Recognition of the Desulfarculaceae cyclophilin TM1367-like protein by a minibinder

The target was a cyclophilin TM1367-like domain-containing protein from Desulfarculaceae, or possibly one domain of it, with the sequence: MPTPVRLVIEGLELLGHLDESPAGRALAVRLPLAWSAQRWGREYYGPLDQPVGEPAGEGRQEMAVGELAYHPESGLLCLFFGPTPMSRGDEPRAAFPVLPVGKLEGDWEALAALGPQAEGRLEAR

Its site combined strand residues, including Q38, W40, E43, Y45 and H71, with loops bearing E73, S74, P85, M86, A95 and F96.

The binder, 77 residues long, addressed this surface mainly through its second helix, and began as: DEEYKEQFNKLGFVVEELDLEKGILTLRSKDNPEVSLKITVKDGELSMKYKGMNSEDKSKAMSALPTFLTILKKEKQ

Predicted structure:
Amino acid sequence: MPTPVRLVIEGLELLGHLDESPAGRALAVRLPLAWSAQRWGREYYGPLDQPVGEPAGEGRQEMAVGELAYHPESGLLCLFFGPTPMSRGDEPRAAFPVLPVGKLEGDWEALAALGPQAEGRLEAR
Amino acid sequence: DEEYKEQFNKLGFVVEELDLEKGILTLRSKDNPEVSLKITVKDGELSMKYKGMNSEDKSKAMSALPTFLTILKKEKQ
């Protein structure tokens, strides 16, 4: 079963789930996780406060609005909420292949109004 | 001044090789010459080869990579 989660980031709350992929489960067993993110277009990405291993999976660059992804070699968590500088159209697009791990819903314009860096926390709910 | 080079330098790397037409970027650690990352973008596909990098090295280098790729796309082969 997917793991229900919330992301609290600079006072905003986004609700969703981690999926049952190896990467999604690797994150889930280590919740709560602190996240130090930086902005890149309509993406926040950055390291987690503790390691989650290098789970198996096939990465992709094409993402959906609200999608969480993880890059195991660097330990970066990514949240996509709209186009990035690498997008070919209106789709979110990662700079390099990342493992999808789940999806959030929330107020994307409020998220877009945050600054170039943001501190967050991913929690089980 | 090229913002991405300053970003990599602040993170402890120098740009050892840059060839925008061939899509090659090589980063080398300032403090440990055995630590490097080679990035190749060919036919729209990115490949990365790490040498001697621990998790922290990879996190730092990869955190600056989106800025470089944005600039590479604008200056497109």

Nothing was measured in a laboratory: the structures were computed, and every effect was judged from the predicted interface. Each variant was made from, and compared with, the best design so far, called the baseline. All mutations were in the binder.

The mutation S59M was computed to be strongly unfavorable. The serine had lightly touched target P47, S74 and L76, and with methionine the binder could no longer be placed reliably. The long side chain probably lacked room there.

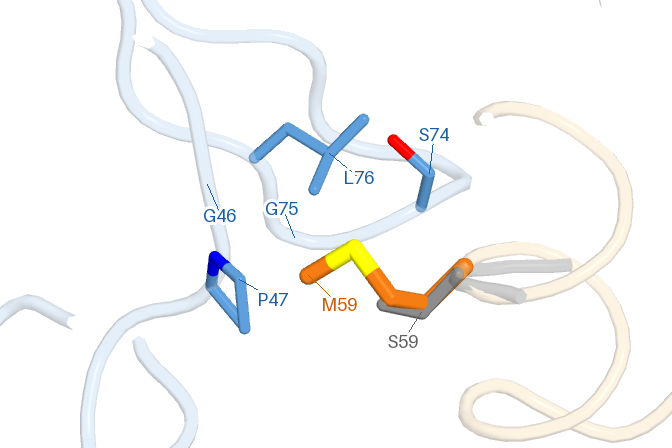
S59M laid onto the earlier design's pose, with the old side chain gray, the new one orange, and target P47, S74 and L76 blue. Each close-up shows one of several predicted models, with close polar atoms joined by dashes; the discussion ignores those that don't recur across predictions.

Q7E/T70I was predicted to weaken binding greatly. Binder Q7, in the first helix, had no lasting contact, whereas T70 had hydrogen-bonded to target W40 and rested against P85. Isoleucine cannot form that bond, a plausible reason why no dependable complex emerged, although the two mutations were not separated.

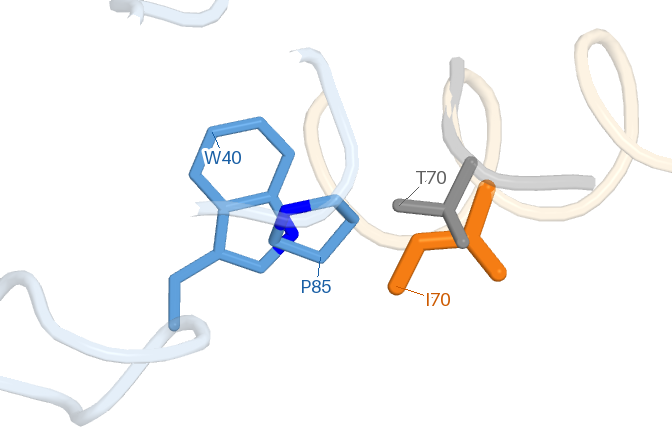
T70I beside target W40 and P85.

With M48R/L69K/K73E, predicted affinity fell sharply, and the binding mode became uncertain. Charges replaced binder M48, which had grazed target H71 from the fourth strand, and L69, which had covered target A95. Glutamate also could not donate the hydrogen bonds that K73 had made to the target backbone at P85 and S87. Any of these changes could have contributed.

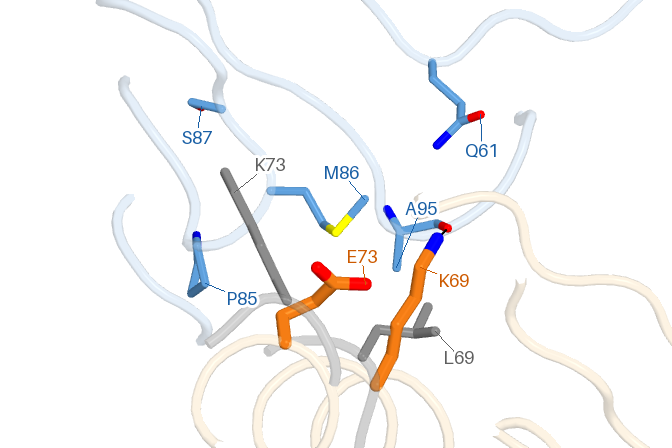
L69K and K73E with target P85, M86, S87 and A95.

The charge reversal K58E was heavily disfavored by the calculation. The lysine had lain against target E73 and S74, and the variant had no well-defined position on the target. Repulsion between the new glutamate and E73 was a likely cause.

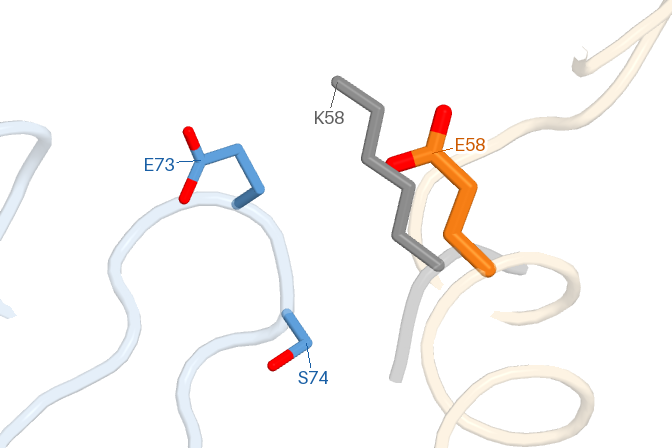
K58E next to target E73 and S74.

The L69A variant was predicted to bind more weakly. The leucine had contacted target A95, while the alanine met M86 instead. A methyl group presumably buried less of this nonpolar patch. The starting design remained the baseline.

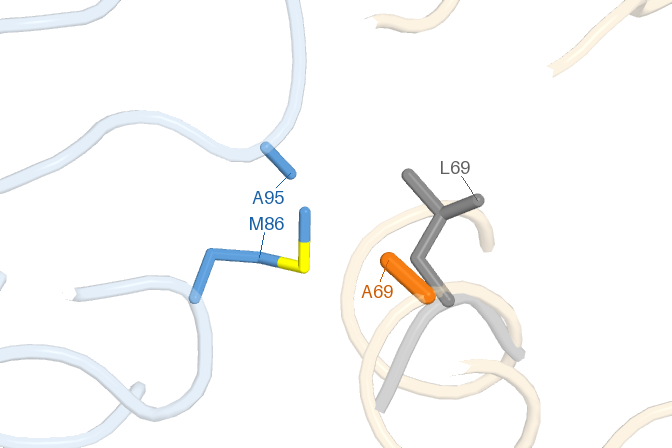
L69A with target M86 and A95.

The mutation M62Y was predicted to strengthen binding. The methionine had rested on target S74 and F96, and the tyrosine kept both contacts while also reaching H71. Its broad ring appeared to suit a surface lined by histidine and phenylalanine better than a flexible chain did. This variant became the baseline.

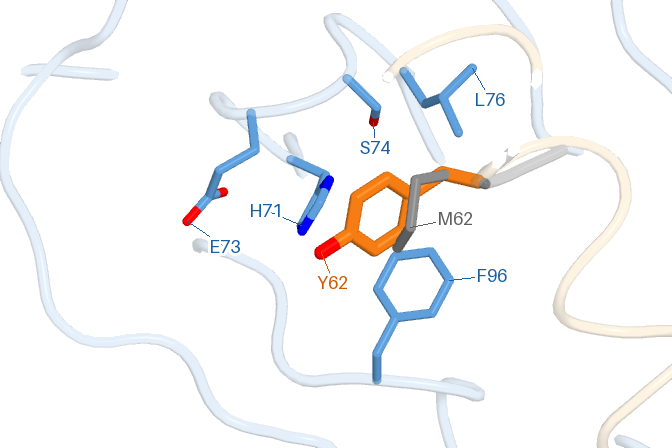
M62Y among target H71, E73, S74 and F96.

S55A/P66T/L69E was computed to be highly unfavorable, and gave no reliable arrangement of the two chains. Binder S55 had made no steady contact, but P66 had nestled among target W40, Y45, A95 and F96, with binder L69 beside A95. A hydroxyl and a carboxylate were probably poor partners for this largely hydrophobic surface.

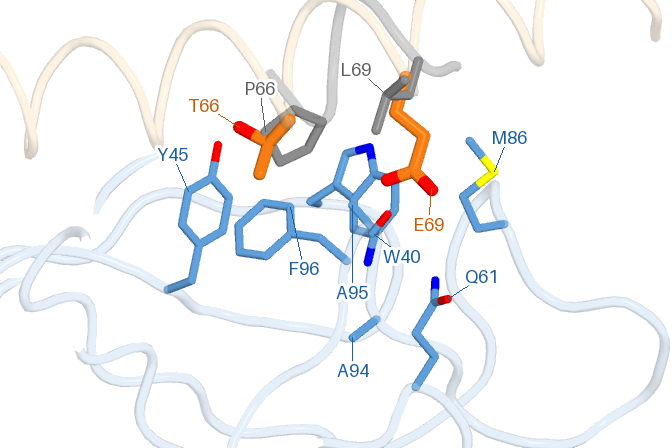
P66T and L69E laid onto the earlier design's pose, near target W40, Y45, A95 and F96.

For S63T/P66S/T67S, predicted affinity fell steeply. Binder S63 had formed a backbone hydrogen bond with target Y45, and T67 had brushed target W40. The variant's placement was too uncertain to show what became of these contacts. As before, a small polar residue had replaced P66 among the target's aromatic rings, which suggested a shared cause without isolating it.

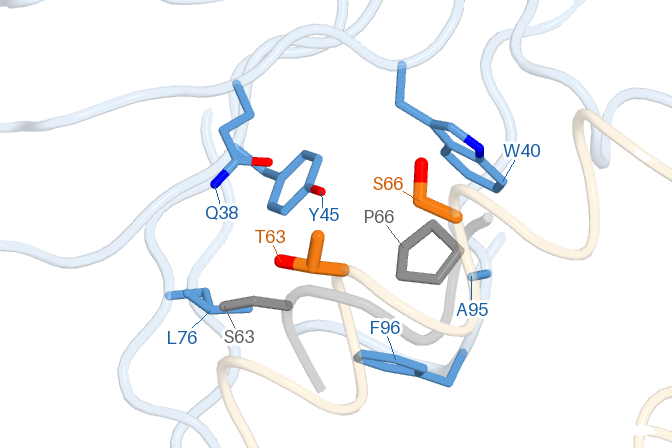
P66S and S63T with target W40, Y45, L76 and F96.

The pair Y62G/L69V was disfavored by the calculation. Glycine gave up the ring's packing against target H71, S74 and F96 for glancing contacts, and binder S59 lost a hydrogen bond to the target's S74 backbone. The valine met target M86 and A95, while binder L46, M48 and K58 settled against target F96, H71 and E73, respectively. These scattered gains apparently did not make up for the missing ring, though the shorter side chain at 69 may also have had a cost.

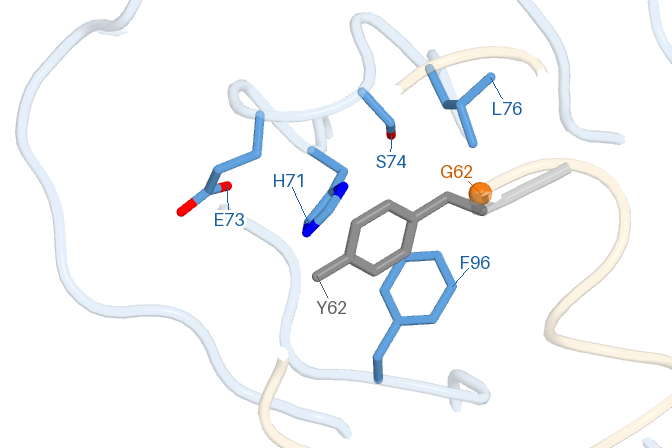
Y62G facing target H71, S74 and F96.

K73Y was predicted to weaken binding. The tyrosine preserved the contact with target M86 but not the lysine's hydrogen bonds to the P85 and S87 backbone, and binder P66 slipped off target F96. The loop around M86 seemed to prefer a flexible donor able to reach its carbonyls.

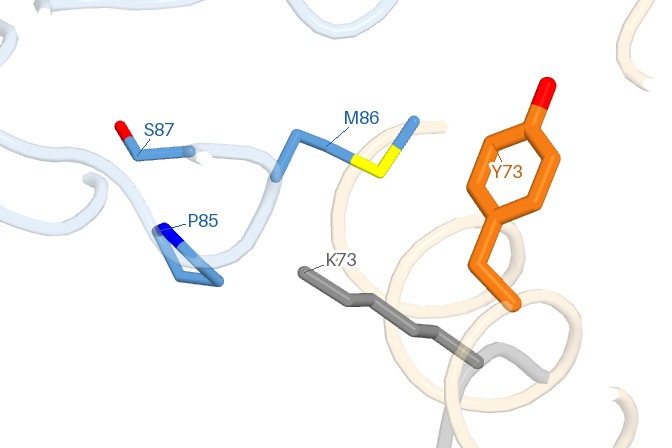
K73Y alongside target P85, M86 and S87.

The Q7M/K58Y/S59A variant was predicted to bind far more weakly, with no trustworthy geometry for the complex. Binder Q7 had only skimmed target Q38, and K58 had done the same at target E73 and S74. Alanine removed the hydroxyl with which S59 had bonded to the target's S74 backbone, and tyrosine removed a positive charge near E73. Either loss might have mattered. The baseline still carried M62Y alone.

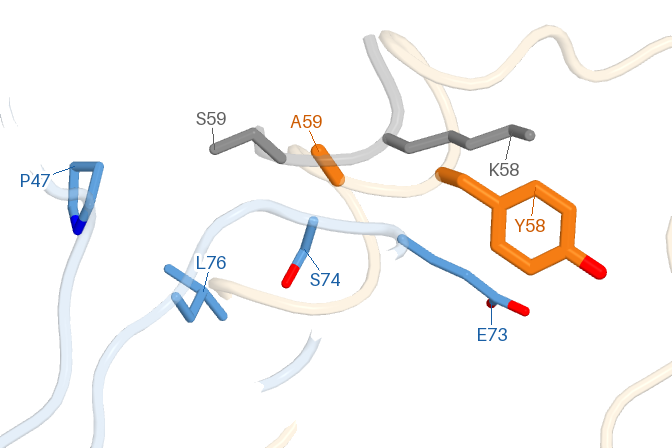
S59A and K58Y near target P47, E73, S74 and L76.

With P66Y, predicted affinity rose. The tyrosine retained the proline's contacts with target W40, Y45, A95 and F96, made a backbone hydrogen bond with W40, and extended to E43, which it both touched and hydrogen-bonded. It likely filled the aromatic hollow more fully while offering its hydroxyl to the carboxylate.

The surroundings also adjusted. Binder K58, L69 and K73 gained packing against target E73, W40 and P85, respectively, while binder S59 and S63 lost their hydrogen bonds and T70 drew away from target P85. P66Y was carried forward.

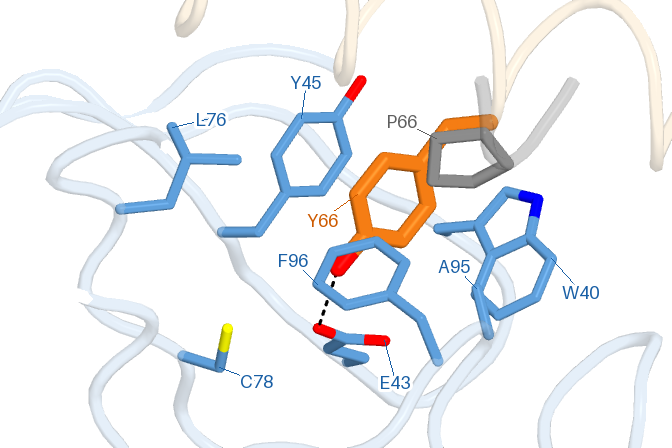
P66Y among target W40, E43, Y45, A95 and F96.

The variant D31E/S63I/T67K was favored by the calculation. The new lysine hydrogen-bonded to target Q38, where threonine had made no persistent contact. Isoleucine added faint contacts with target Q38 and L76 to the one with Y45, and binder loop position 31 stayed out of the interface. The lysine's longer reach may have helped, but it was not tested alone. All three mutations were kept.

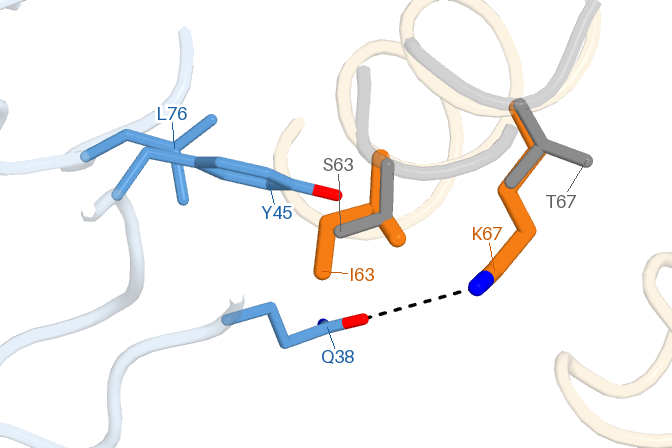
S63I and T67K with target Q38, Y45 and L76.

Y62F/Y66L/L69M was computed to be strongly unfavorable. Phenylalanine kept the contacts of Y62, whereas leucine lost target A95 and both the packing and the hydrogen bond at E43. Methionine traded target A95 for M86, and binder I63 moved against target L76. The losses at position 66 offered the most visible explanation, though not a proven one.

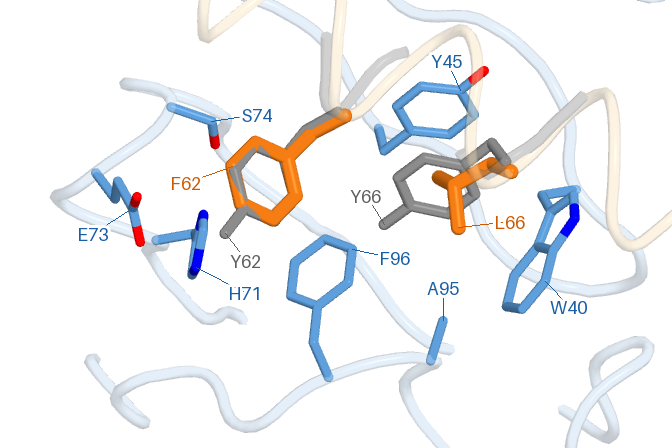
Y66L and Y62F with target W40, Y45, H71, E73 and F96.

The Y50L/S59T variant was predicted to bind more tightly. Leucine, in the fourth strand, gave up a hydrogen bond to target E73, which in the resulting model bonded to binder Y62. Threonine hydrogen-bonded to the target's S74 backbone, where serine had by then made only light contact. A compact hydroxyl-bearing residue seemed to fit where methionine had not, although either mutation could have supplied the gain. Both entered the baseline.

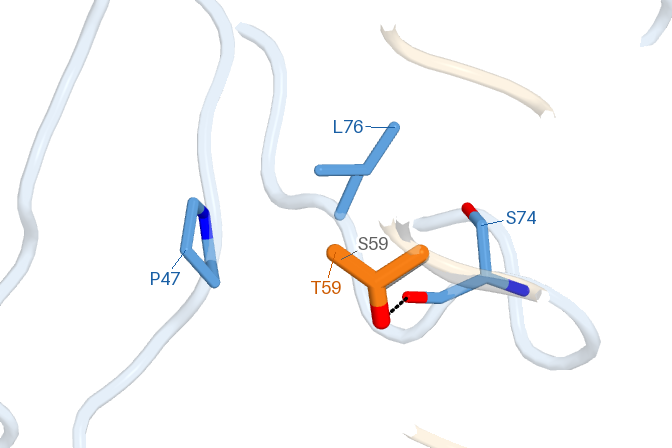
S59T beside target P47, S74 and L76.

With Y62M/K67L, predicted affinity fell greatly. Methionine lay against target H71, S74, L76 and F96 but lost the tyrosine's packing and hydrogen bond at E73. Leucine lost what had become a marginal contact with target Q38. The result agreed with the earlier preference for tyrosine at 62, without excluding a cost from K67L.

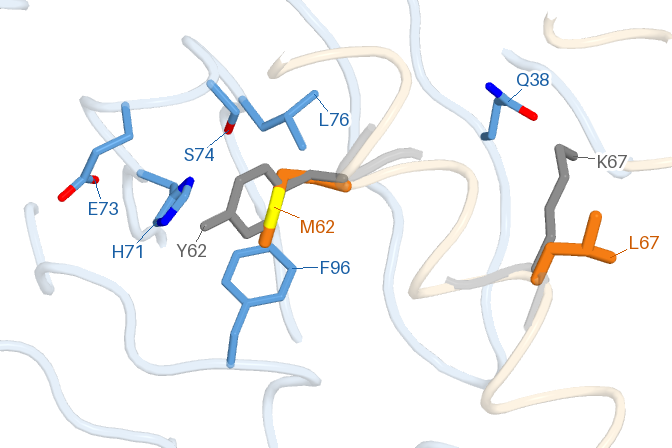
Y62M and K67L with target Q38, H71, E73 and F96.

K58I/L65Y was computed to be unfavorable. Isoleucine still contacted target E73, and tyrosine added target A95 to the leucine's contact with F96. Binder I63 also gained packing against target Y45, and K67 regained its bond to target Q38. The contacts did not explain the decline, though the loss of charge near E73 may have played a part.

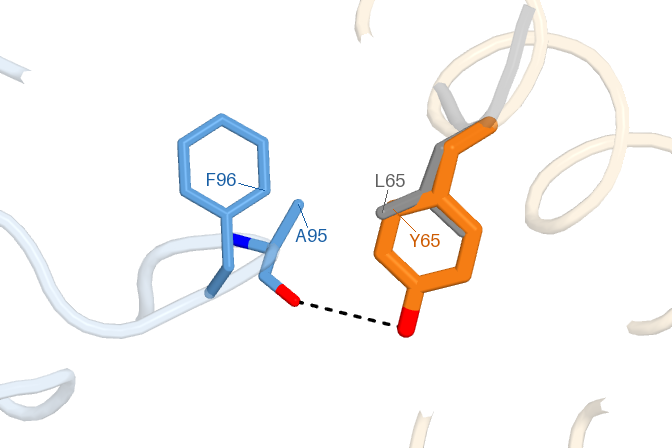
L65Y next to target A95 and F96.

The best design overall carried D31E/Y50L/S59T/M62Y/S63I/P66Y/T67K. It was predicted to bind far more tightly than the start, through a confidently modelled interface, and had the sequence: DEEYKEQFNKLGFVVEELDLEKGILTLRSKENPEVSLKITVKDGELSMKLKGMNSEDKTKAYIALYKFLTILKKEKQ

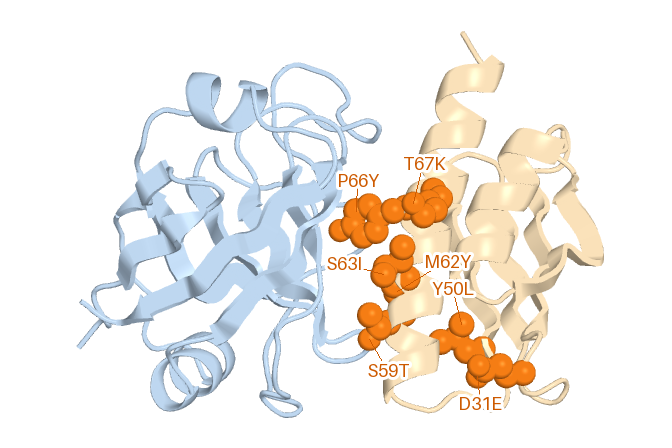
The whole final complex, with the target pale blue, the binder pale orange, and side chains that differ from the start as orange spheres.

The predictions favored a helix presenting two tyrosines, each pairing aromatic packing with a hydrogen bond to a target glutamate: binder Y62 against target H71, F96 and E73, and binder Y66 against target W40, Y45, A95, F96 and E43. Around them, the favored binder had lysine at 58 near target E73, a small hydroxyl-bearing residue at 59 for the target's S74 backbone, and leucine at 69 for the patch around target A95. Lysine was preferred to tyrosine at binder position 73, while support for binder L65 and T70 came only from combined mutations. The calculations disfavored an acid at 58, a long side chain at 59 and truncation at 69, along with variants that removed either tyrosine, put a small polar residue at 66 or placed a charge at 69.